# Variants of a nanobody against GlpE

The target was the bacterial thiosulfate sulfurtransferase GlpE: MAKNHSPRFLEIVNSAKSRVPECTVQDVKSRRDKGEEFILIDVREDKEFNKGRIPGAIHLGKGIIERDVEQLVPDTSTLLILYCGGGFRSALAADNLQTMGYTNVISMDGGFSGWKSADYEIETE

Starting nanobody, numbered sequentially like the target: QLQLVESGGGLVQAGGSMRLSCAASRNPNVYEVGWHRQAPGKQRELVAKILFGWTDQADSVKGRFTISRDNTKNTVYLQMNSLKVEDTAVYYCAAKLPYSSKYYWGQGTQVTVSS

The two are predicted to dock like this:
Amino acid sequence: MAKNHSPRFLEIVNSAKSRVPECTVQDVKSRRDKGEEFILIDVREDKEFNKGRIPGAIHLGKGIIERDVEQLVPDTSTLLILYCGGGFRSALAADNLQTMGYTNVISMDGGFSGWKSADYEIETE
Amino acid sequence: QLQLVESGGGLVQAGGSMRLSCAASRNPNVYEVGWHRQAPGKQRELVAKILFGWTDQADSVKGRFTISRDNTKNTVYLQMNSLKVEDTAVYYCAAKLPYSSKYYWGQGTQVTVSS
């Protein structure tokens, strides 16, 4: 689902994307199918997560992830793949986690919307 | 291939305490690691699990058992307090990636609680 984003929001997102490695929803699916070891983090809001999510994703909302991530993932070399609705919020969050010293953070471009459009499995309540 | 080795089992009196250890062949931080037990004549049941800082315990052991991990030692622990005779079982360590149904199992360690 595409959203109209304000120019100032797009400016900080595009800046973050210039510093953050990105992957596709197909890359994440492939990594899971191969049994690769990583953590998938959903940074969307509670209501979004509760309506449906990628199976096995850990929920750490964009507004709290910087505060809370060290308690959950103290090893800063752990591979983290972050996603949101479309890949914008997750790019911002990934950029901040890199600043915090997380050395292996990737933002999934296309987000949950792209995952659903690919007909990949989702988890609902 | 992730390998798990349990230790720390044995004989203990009711009311006593015991700590089980599960040593992993490499850092298990991305795995959900759990302790399961199988009493004689019963089906194997989940006792406790840990994924990062998130833990959960079965109702039958809540408040008595604590699961924890030390990633510098690649080890997951089960601290068992206020042990009861009904806790007698073989205890198995198991690990899985959160999005997978595939489990890696240890060999098991016997815990016997005597009255």

Every statement about binding is a prediction from a modeled interface, with structures and outcomes alike computed rather than measured.

1. N27->I + N29->V + F52->M + Y99->G gave a large predicted loss against the parent, the best design so far and here the starting nanobody. In the parent, binder N29 hydrogen-bonded to target T78, binder F52 lay against target I39, I58, L72 and V73, and binder Y99 met target R32 and hydrogen-bonded to the target's E36 backbone. Binder N27 only grazed target D75. The mutant could not be placed reliably, perhaps because it gave up both aromatic packing and hydrogen bonds, and the parent was kept.

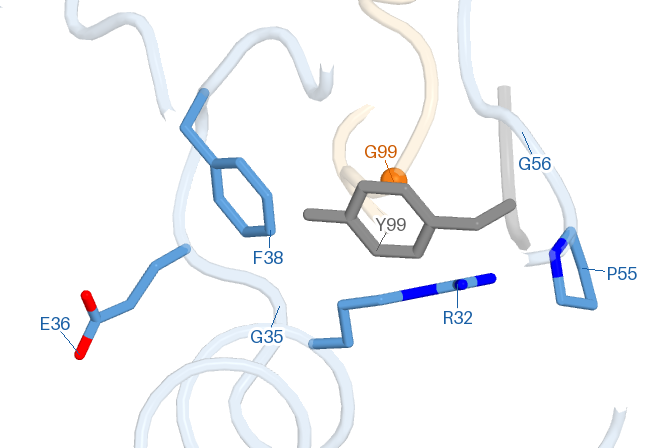
Binder Y99->G is shown with the old side chain in gray, the new residue in orange and target residues, including R32, E36 and F38, in blue. The close-ups each come from a single predicted structure, whose polar contacts are dashed; a bond that most other predictions lack is treated as absent in the text.

2. R26->Y + F52->M + W54->V + Y99->D made a far poorer predicted binder, with no dependable model of the complex. Tyrosine could not supply the charge with which binder R26 had formed a salt bridge to target E37, and valine offered much less surface than binder W54 had laid on target I58 and L72. The rings at binder positions 52 and 99 were also gone, so no single mutation could be blamed.

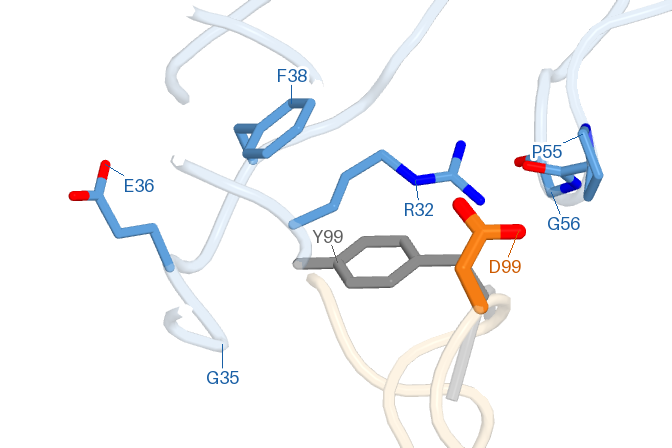
Binder Y99->D is laid onto the parent's pose beside target R32, E36 and F38.

3. F52->L + L97->R was computed to be strongly unfavorable. Leucine kept binder position 52 hydrophobic, though smaller, while arginine put a long, charged side chain where binder L97 had rested on target G35 and E37. A nearby glutamate does not guarantee a salt bridge, since the arginine also needs room and a suitable direction. The mutant's position on the target was uncertain, and either mutation could have been responsible.

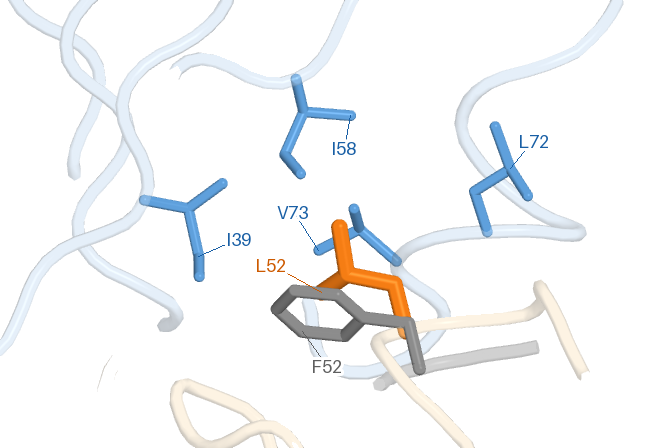
Binder F52->L is shown with target I39, I58, L72 and V73.

4. With Y31->F + F52->R, the nanobody was expected to be a much weaker binder. Binder Y31 had both leaned on target E37 and hydrogen-bonded to it, and phenylalanine lacks the hydroxyl for such a bond. Arginine at binder position 52 brought a charge to a hydrophobic patch, where shedding its surrounding water would probably be costly. No trustworthy pose emerged to test either explanation.

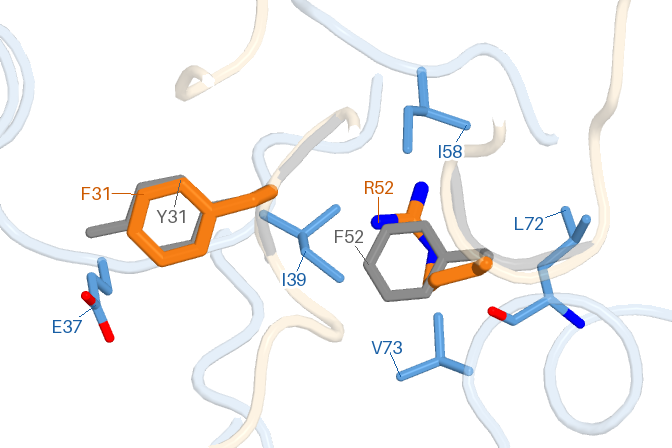
Binder Y31->F + F52->R is overlaid on the parent's pose near target E37, I39, I58 and L72.

5. Y31->N + G53->D + P98->A + Y99->R brought a steep predicted loss, and the starting nanobody remained the parent. Binder G53 had made no lasting contact and binder P98 had only brushed target G56, whereas both tyrosines had supplied packing and hydrogen bonds around target R32, E36 and E37. Losing those rings was a plausible cause, although replacing glycine and proline can also reshape loops. The modeled complex was unreliable.

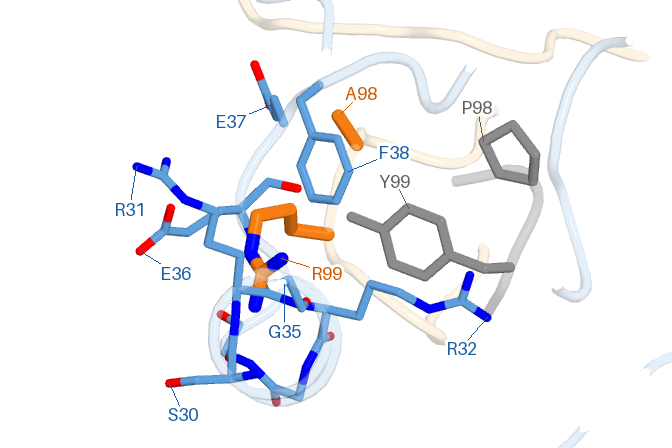
Binder P98->A + Y99->R is laid onto the parent's pose along the target stretch that includes R32, E36 and F38.

6. F52->L + Q57->Y made a far better predicted binder and became the new parent. Binder L52 still lay against target I39, I58 and L72, though it no longer reached target V73. Binder position 57 had no persistent contact as either glutamine or tyrosine, so the contacts did not explain the gain. F52->L had also appeared in mutant 3, which suggested that L97->R had hurt there, that Q57->Y helped here, or both.

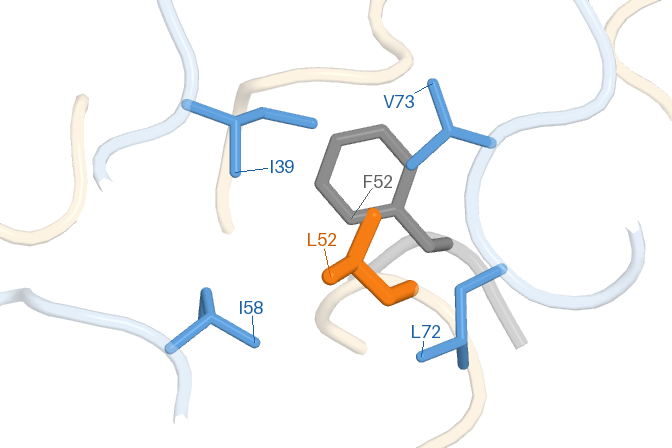
Binder F52->L appears among target I39, I58, L72 and V73.

7. V30->Y + E32->P + L97->R + S101->A was computed to be highly unfavorable relative to the new parent. Binder V30 had sat against target E37, F38 and I39, and binder L97 against target G35 and E37, while binder E32 and S101 had no stable contacts. The mutant had no convincing placement. Proline might have strained the binder's backbone, and either enlarged side chain might have fitted poorly.

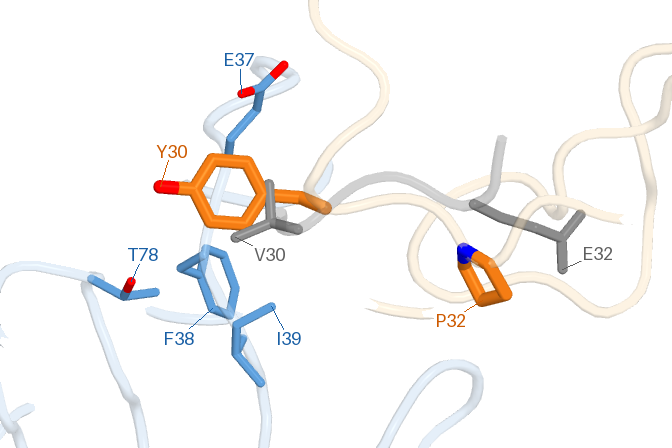
Binder V30->Y + E32->P is shown with target E37, F38, I39 and T78.

8. P28->V + N29->G + V30->Y + L97->R produced a large predicted loss and left the binding pose undetermined. Glycine removed the side chain of binder N29, the hydrogen-bond partner of target T78. Binder P28 had no regular contact, but losing a proline beside a new glycine could have loosened CDR1, the first binding loop. The mutations at positions 30 and 97 again came together, so their effects could not be separated.

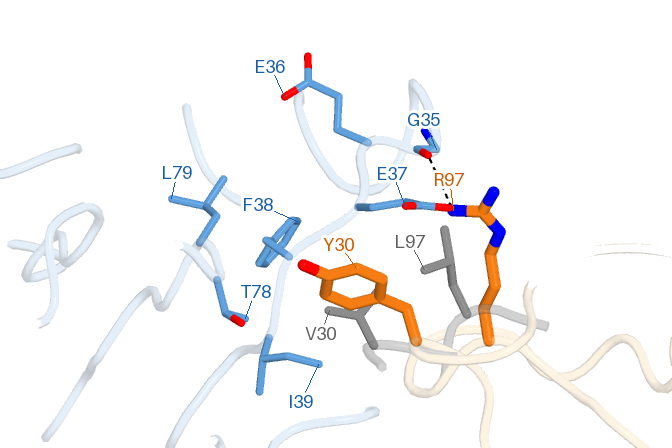
Binder V30->Y + L97->R appears near target G35, E37, I39, T78 and L79.

9. The mutant carrying P28->A + V30->Y + G53->S + L97->R was expected to bind far more weakly. Binder P28 had not engaged the target and binder G53 had only skimmed target L72, so the main contacts at stake were again those of binder V30 and L97 around target E37. No reliable complex was obtained. Every mutant containing L97->R had fared badly, which made it a suspect without isolating it.

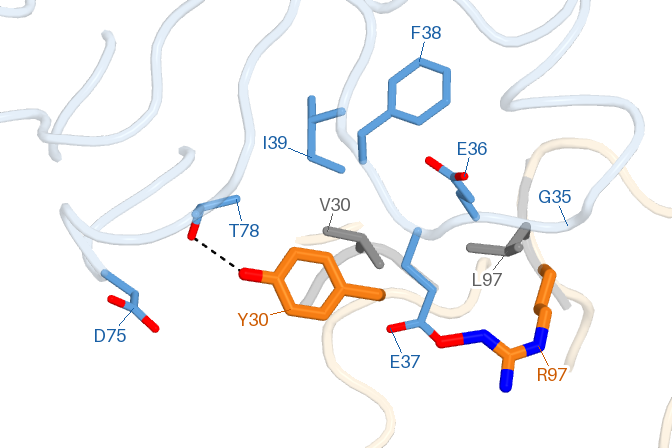
Binder V30->Y + L97->R is shown beside target G35, E37, I39, D75 and T78.

10. L97->P + Y99->H yielded a much poorer predicted binder. Binder H99 kept the tyrosine's packing against target R32 and F38, and it hydrogen-bonded to target R32 and the F38 backbone in place of the E36 backbone. However, binder P97 lost the leucine's contacts with target G35 and E37. Elsewhere, binder V30 parted from target F38 and binder L52 from target I58. The new hydrogen bonds apparently did not compensate for packing lost across the interface.

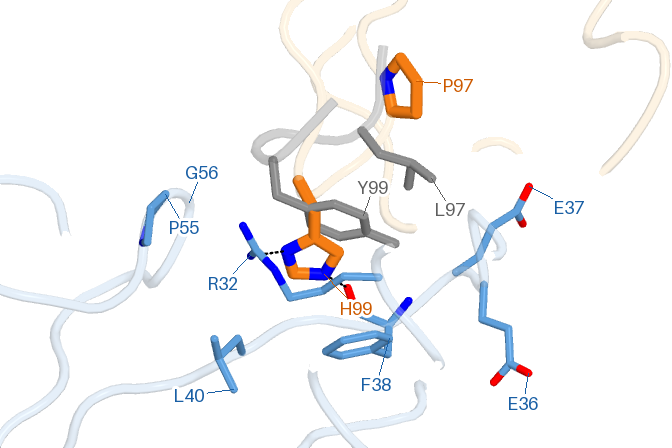
Binder L97->P + Y99->H is drawn with target R32, E36, E37 and F38.

11. For L97->T + Y99->F, the predicted loss was large. Threonine is shorter and more polar than leucine, and probably covered target G35 and E37 less well. Phenylalanine kept the ring at binder position 99 but lacked the hydroxyl, the likely source of the hydrogen bond to the target's E36 backbone. Even these modest chemical changes left the complex without a credible pose.

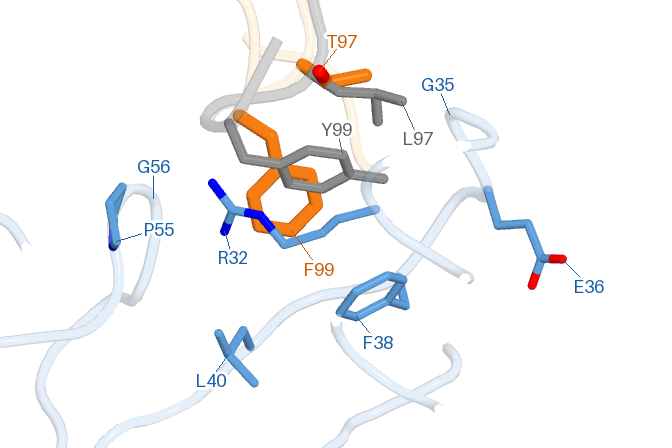
Binder L97->T + Y99->F is shown near target R32, G35, E36 and F38.

12. R26->T + L97->G was computed to be very unfavorable, so mutant 6 stayed the parent. Both original binder residues had met target E37, R26 through a salt bridge and L97 through packing that extended to target G35. Threonine removed the charge and glycine the whole side chain. The mutant's placement was uncertain, but a loss of support around that glutamate was a reasonable inference.

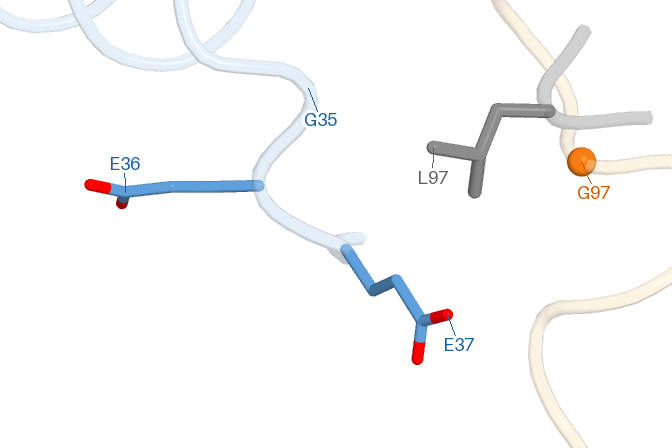
Binder L97->G appears beside target G35, E36 and E37.

13. V30->Y + W54->Y + K96->R + P98->L gave a large predicted gain, and all four mutations passed into the new parent. Binder Y30 kept the valine's contacts with target E37, F38 and I39, reached target T78 and L79, and hydrogen-bonded to the L79 backbone. Binder Y54 lay on target Q71 and L72, whereas the tryptophan had lain on target I58. Binder L52 also left I58, but binder L98 now covered it along with target G56. Binder Y99 added a contact with target G35, while binder R96, like the lysine, had no consistent partner. Broader coverage probably helped, though no mutation was isolated. Y30 could evidently be accommodated, which turned suspicion in mutants 7 to 9 toward the accompanying mutations.

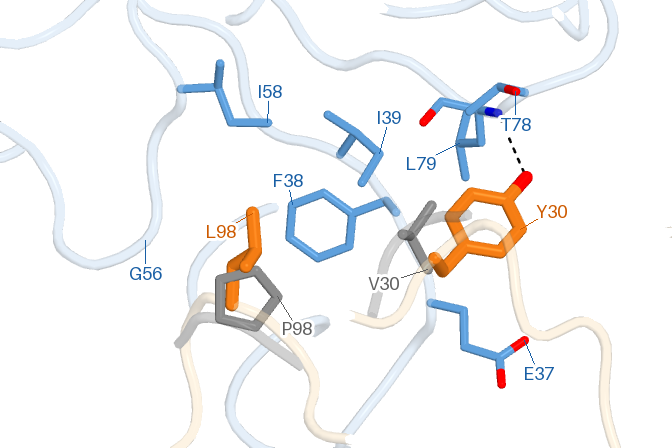
Binder V30->Y + P98->L is shown with target E37, I39, G56, I58, T78 and L79.

14. G53->A + Y54->E + L97->G + L98->P was expected to be a far weaker binder than this parent. Binder A53 retained the glycine's backbone hydrogen bond to target L72 and added packing on target L72 and P74. However, binder E54 lost target Q71, binder G97 no longer held target G35 and E37, and binder P98 left target I58, only grazing target F38 and G56. Binder Y99 lost target G35 too. Thinner packing by the CDR3 loop, at positions 97 to 99, probably outweighed anything the alanine added.

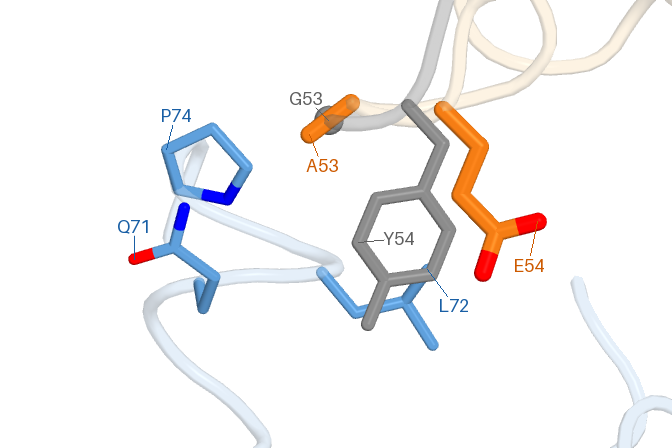
Binder G53->A + Y54->E is drawn with target Q71, L72 and P74.

15. Y30->W + L52->W + Y54->N + Y99->T led to a heavy predicted loss. Tryptophan lacked the hydroxyl with which binder Y30 probably reached the target's L79 backbone, and it may have been too bulky where binder L52 met target I39 and L72. The other two mutations removed rings that had lain against target Q71 and L72 and target R32, G35 and F38. Without a dependable pose, crowding could not be distinguished from lost contact.

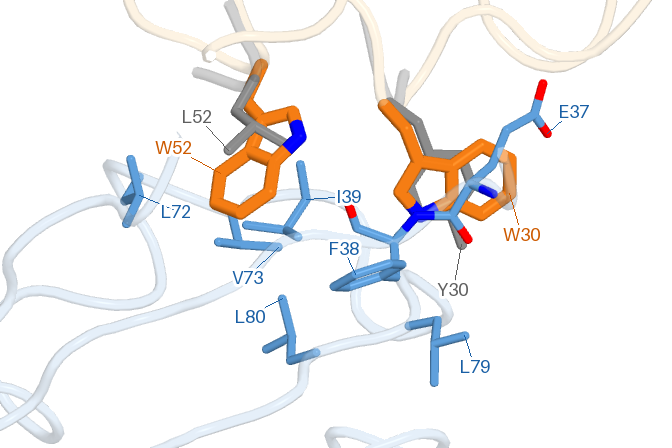
Binder Y30->W + L52->W is laid onto the parent's pose near target E37, I39, L72 and L79.

16. Y30->I + L52->W + G53->Y + Y99->K made a far poorer predicted binder, and the parent was retained. Isoleucine offered no side-chain hydrogen bond to target L79, and lysine brought a positive charge near target R32 in place of a ring. Large aromatics at binder positions 52 and 53 might also have disturbed the backbone pairing with target L72. These remained inferences, as the mutant could not be positioned with confidence.

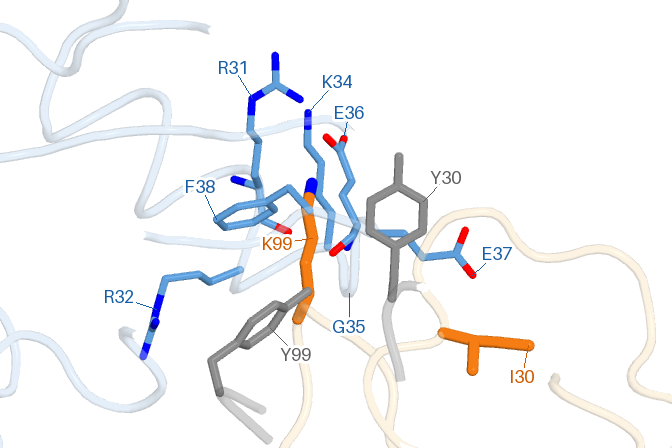
Binder Y30->I + Y99->K is overlaid on the parent's pose beside target R32, E36, E37 and F38.

The best design overall was mutant 13, a far better predicted binder than the start, with a confidently modeled interface. It carried V30->Y + F52->L + W54->Y + Q57->Y + K96->R + P98->L.

Final nanobody: QLQLVESGGGLVQAGGSMRLSCAASRNPNYYEVGWHRQAPGKQRELVAKILLGYTDYADSVKGRFTISRDNTKNTVYLQMNSLKVEDTAVYYCAARLLYSSKYYWGQGTQVTVSS

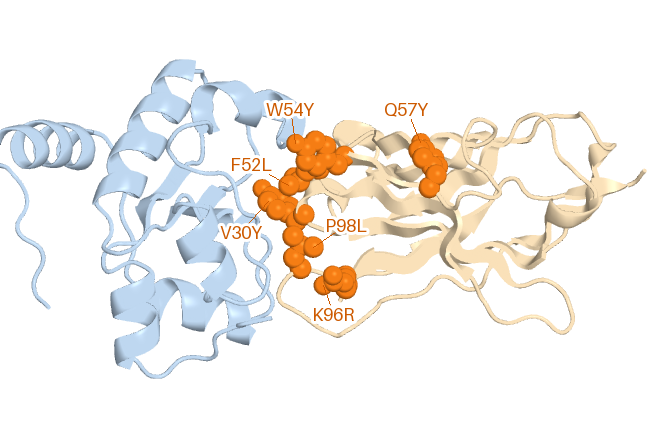
The final complex is shown with the target in pale blue, the binder in pale orange and the side chains that differ from the start as orange spheres.

Against this face of GlpE, the predictions favored a binder that surrounded target E37 with a positive charge at binder position 26, a hydrogen-bonding tyrosine at 31 and a leucine at 97. They also favored tyrosines at binder positions 30 and 99, which combined packing with hydrogen bonds to the target backbone at L79 and E36, and an asparagine at 29 to meet target T78. The largely hydrophobic surface around target I39, I58 and L72 was best served by leucines at binder positions 52 and 98 and a tyrosine at 54, with a small residue at 53 pairing backbone to backbone. Binder Y57 and R96 had no evident contact role.

The predictions disfavored every mutant that replaced binder L97 or Y99, as well as those that changed binder R26, N29 or Y31 or put methionine, arginine or tryptophan at 52. Because mutations always came in groups, these warnings apply most firmly to the combinations tried. Overall, the predictions favored extending the packing while preserving the contacts around target E36 and E37.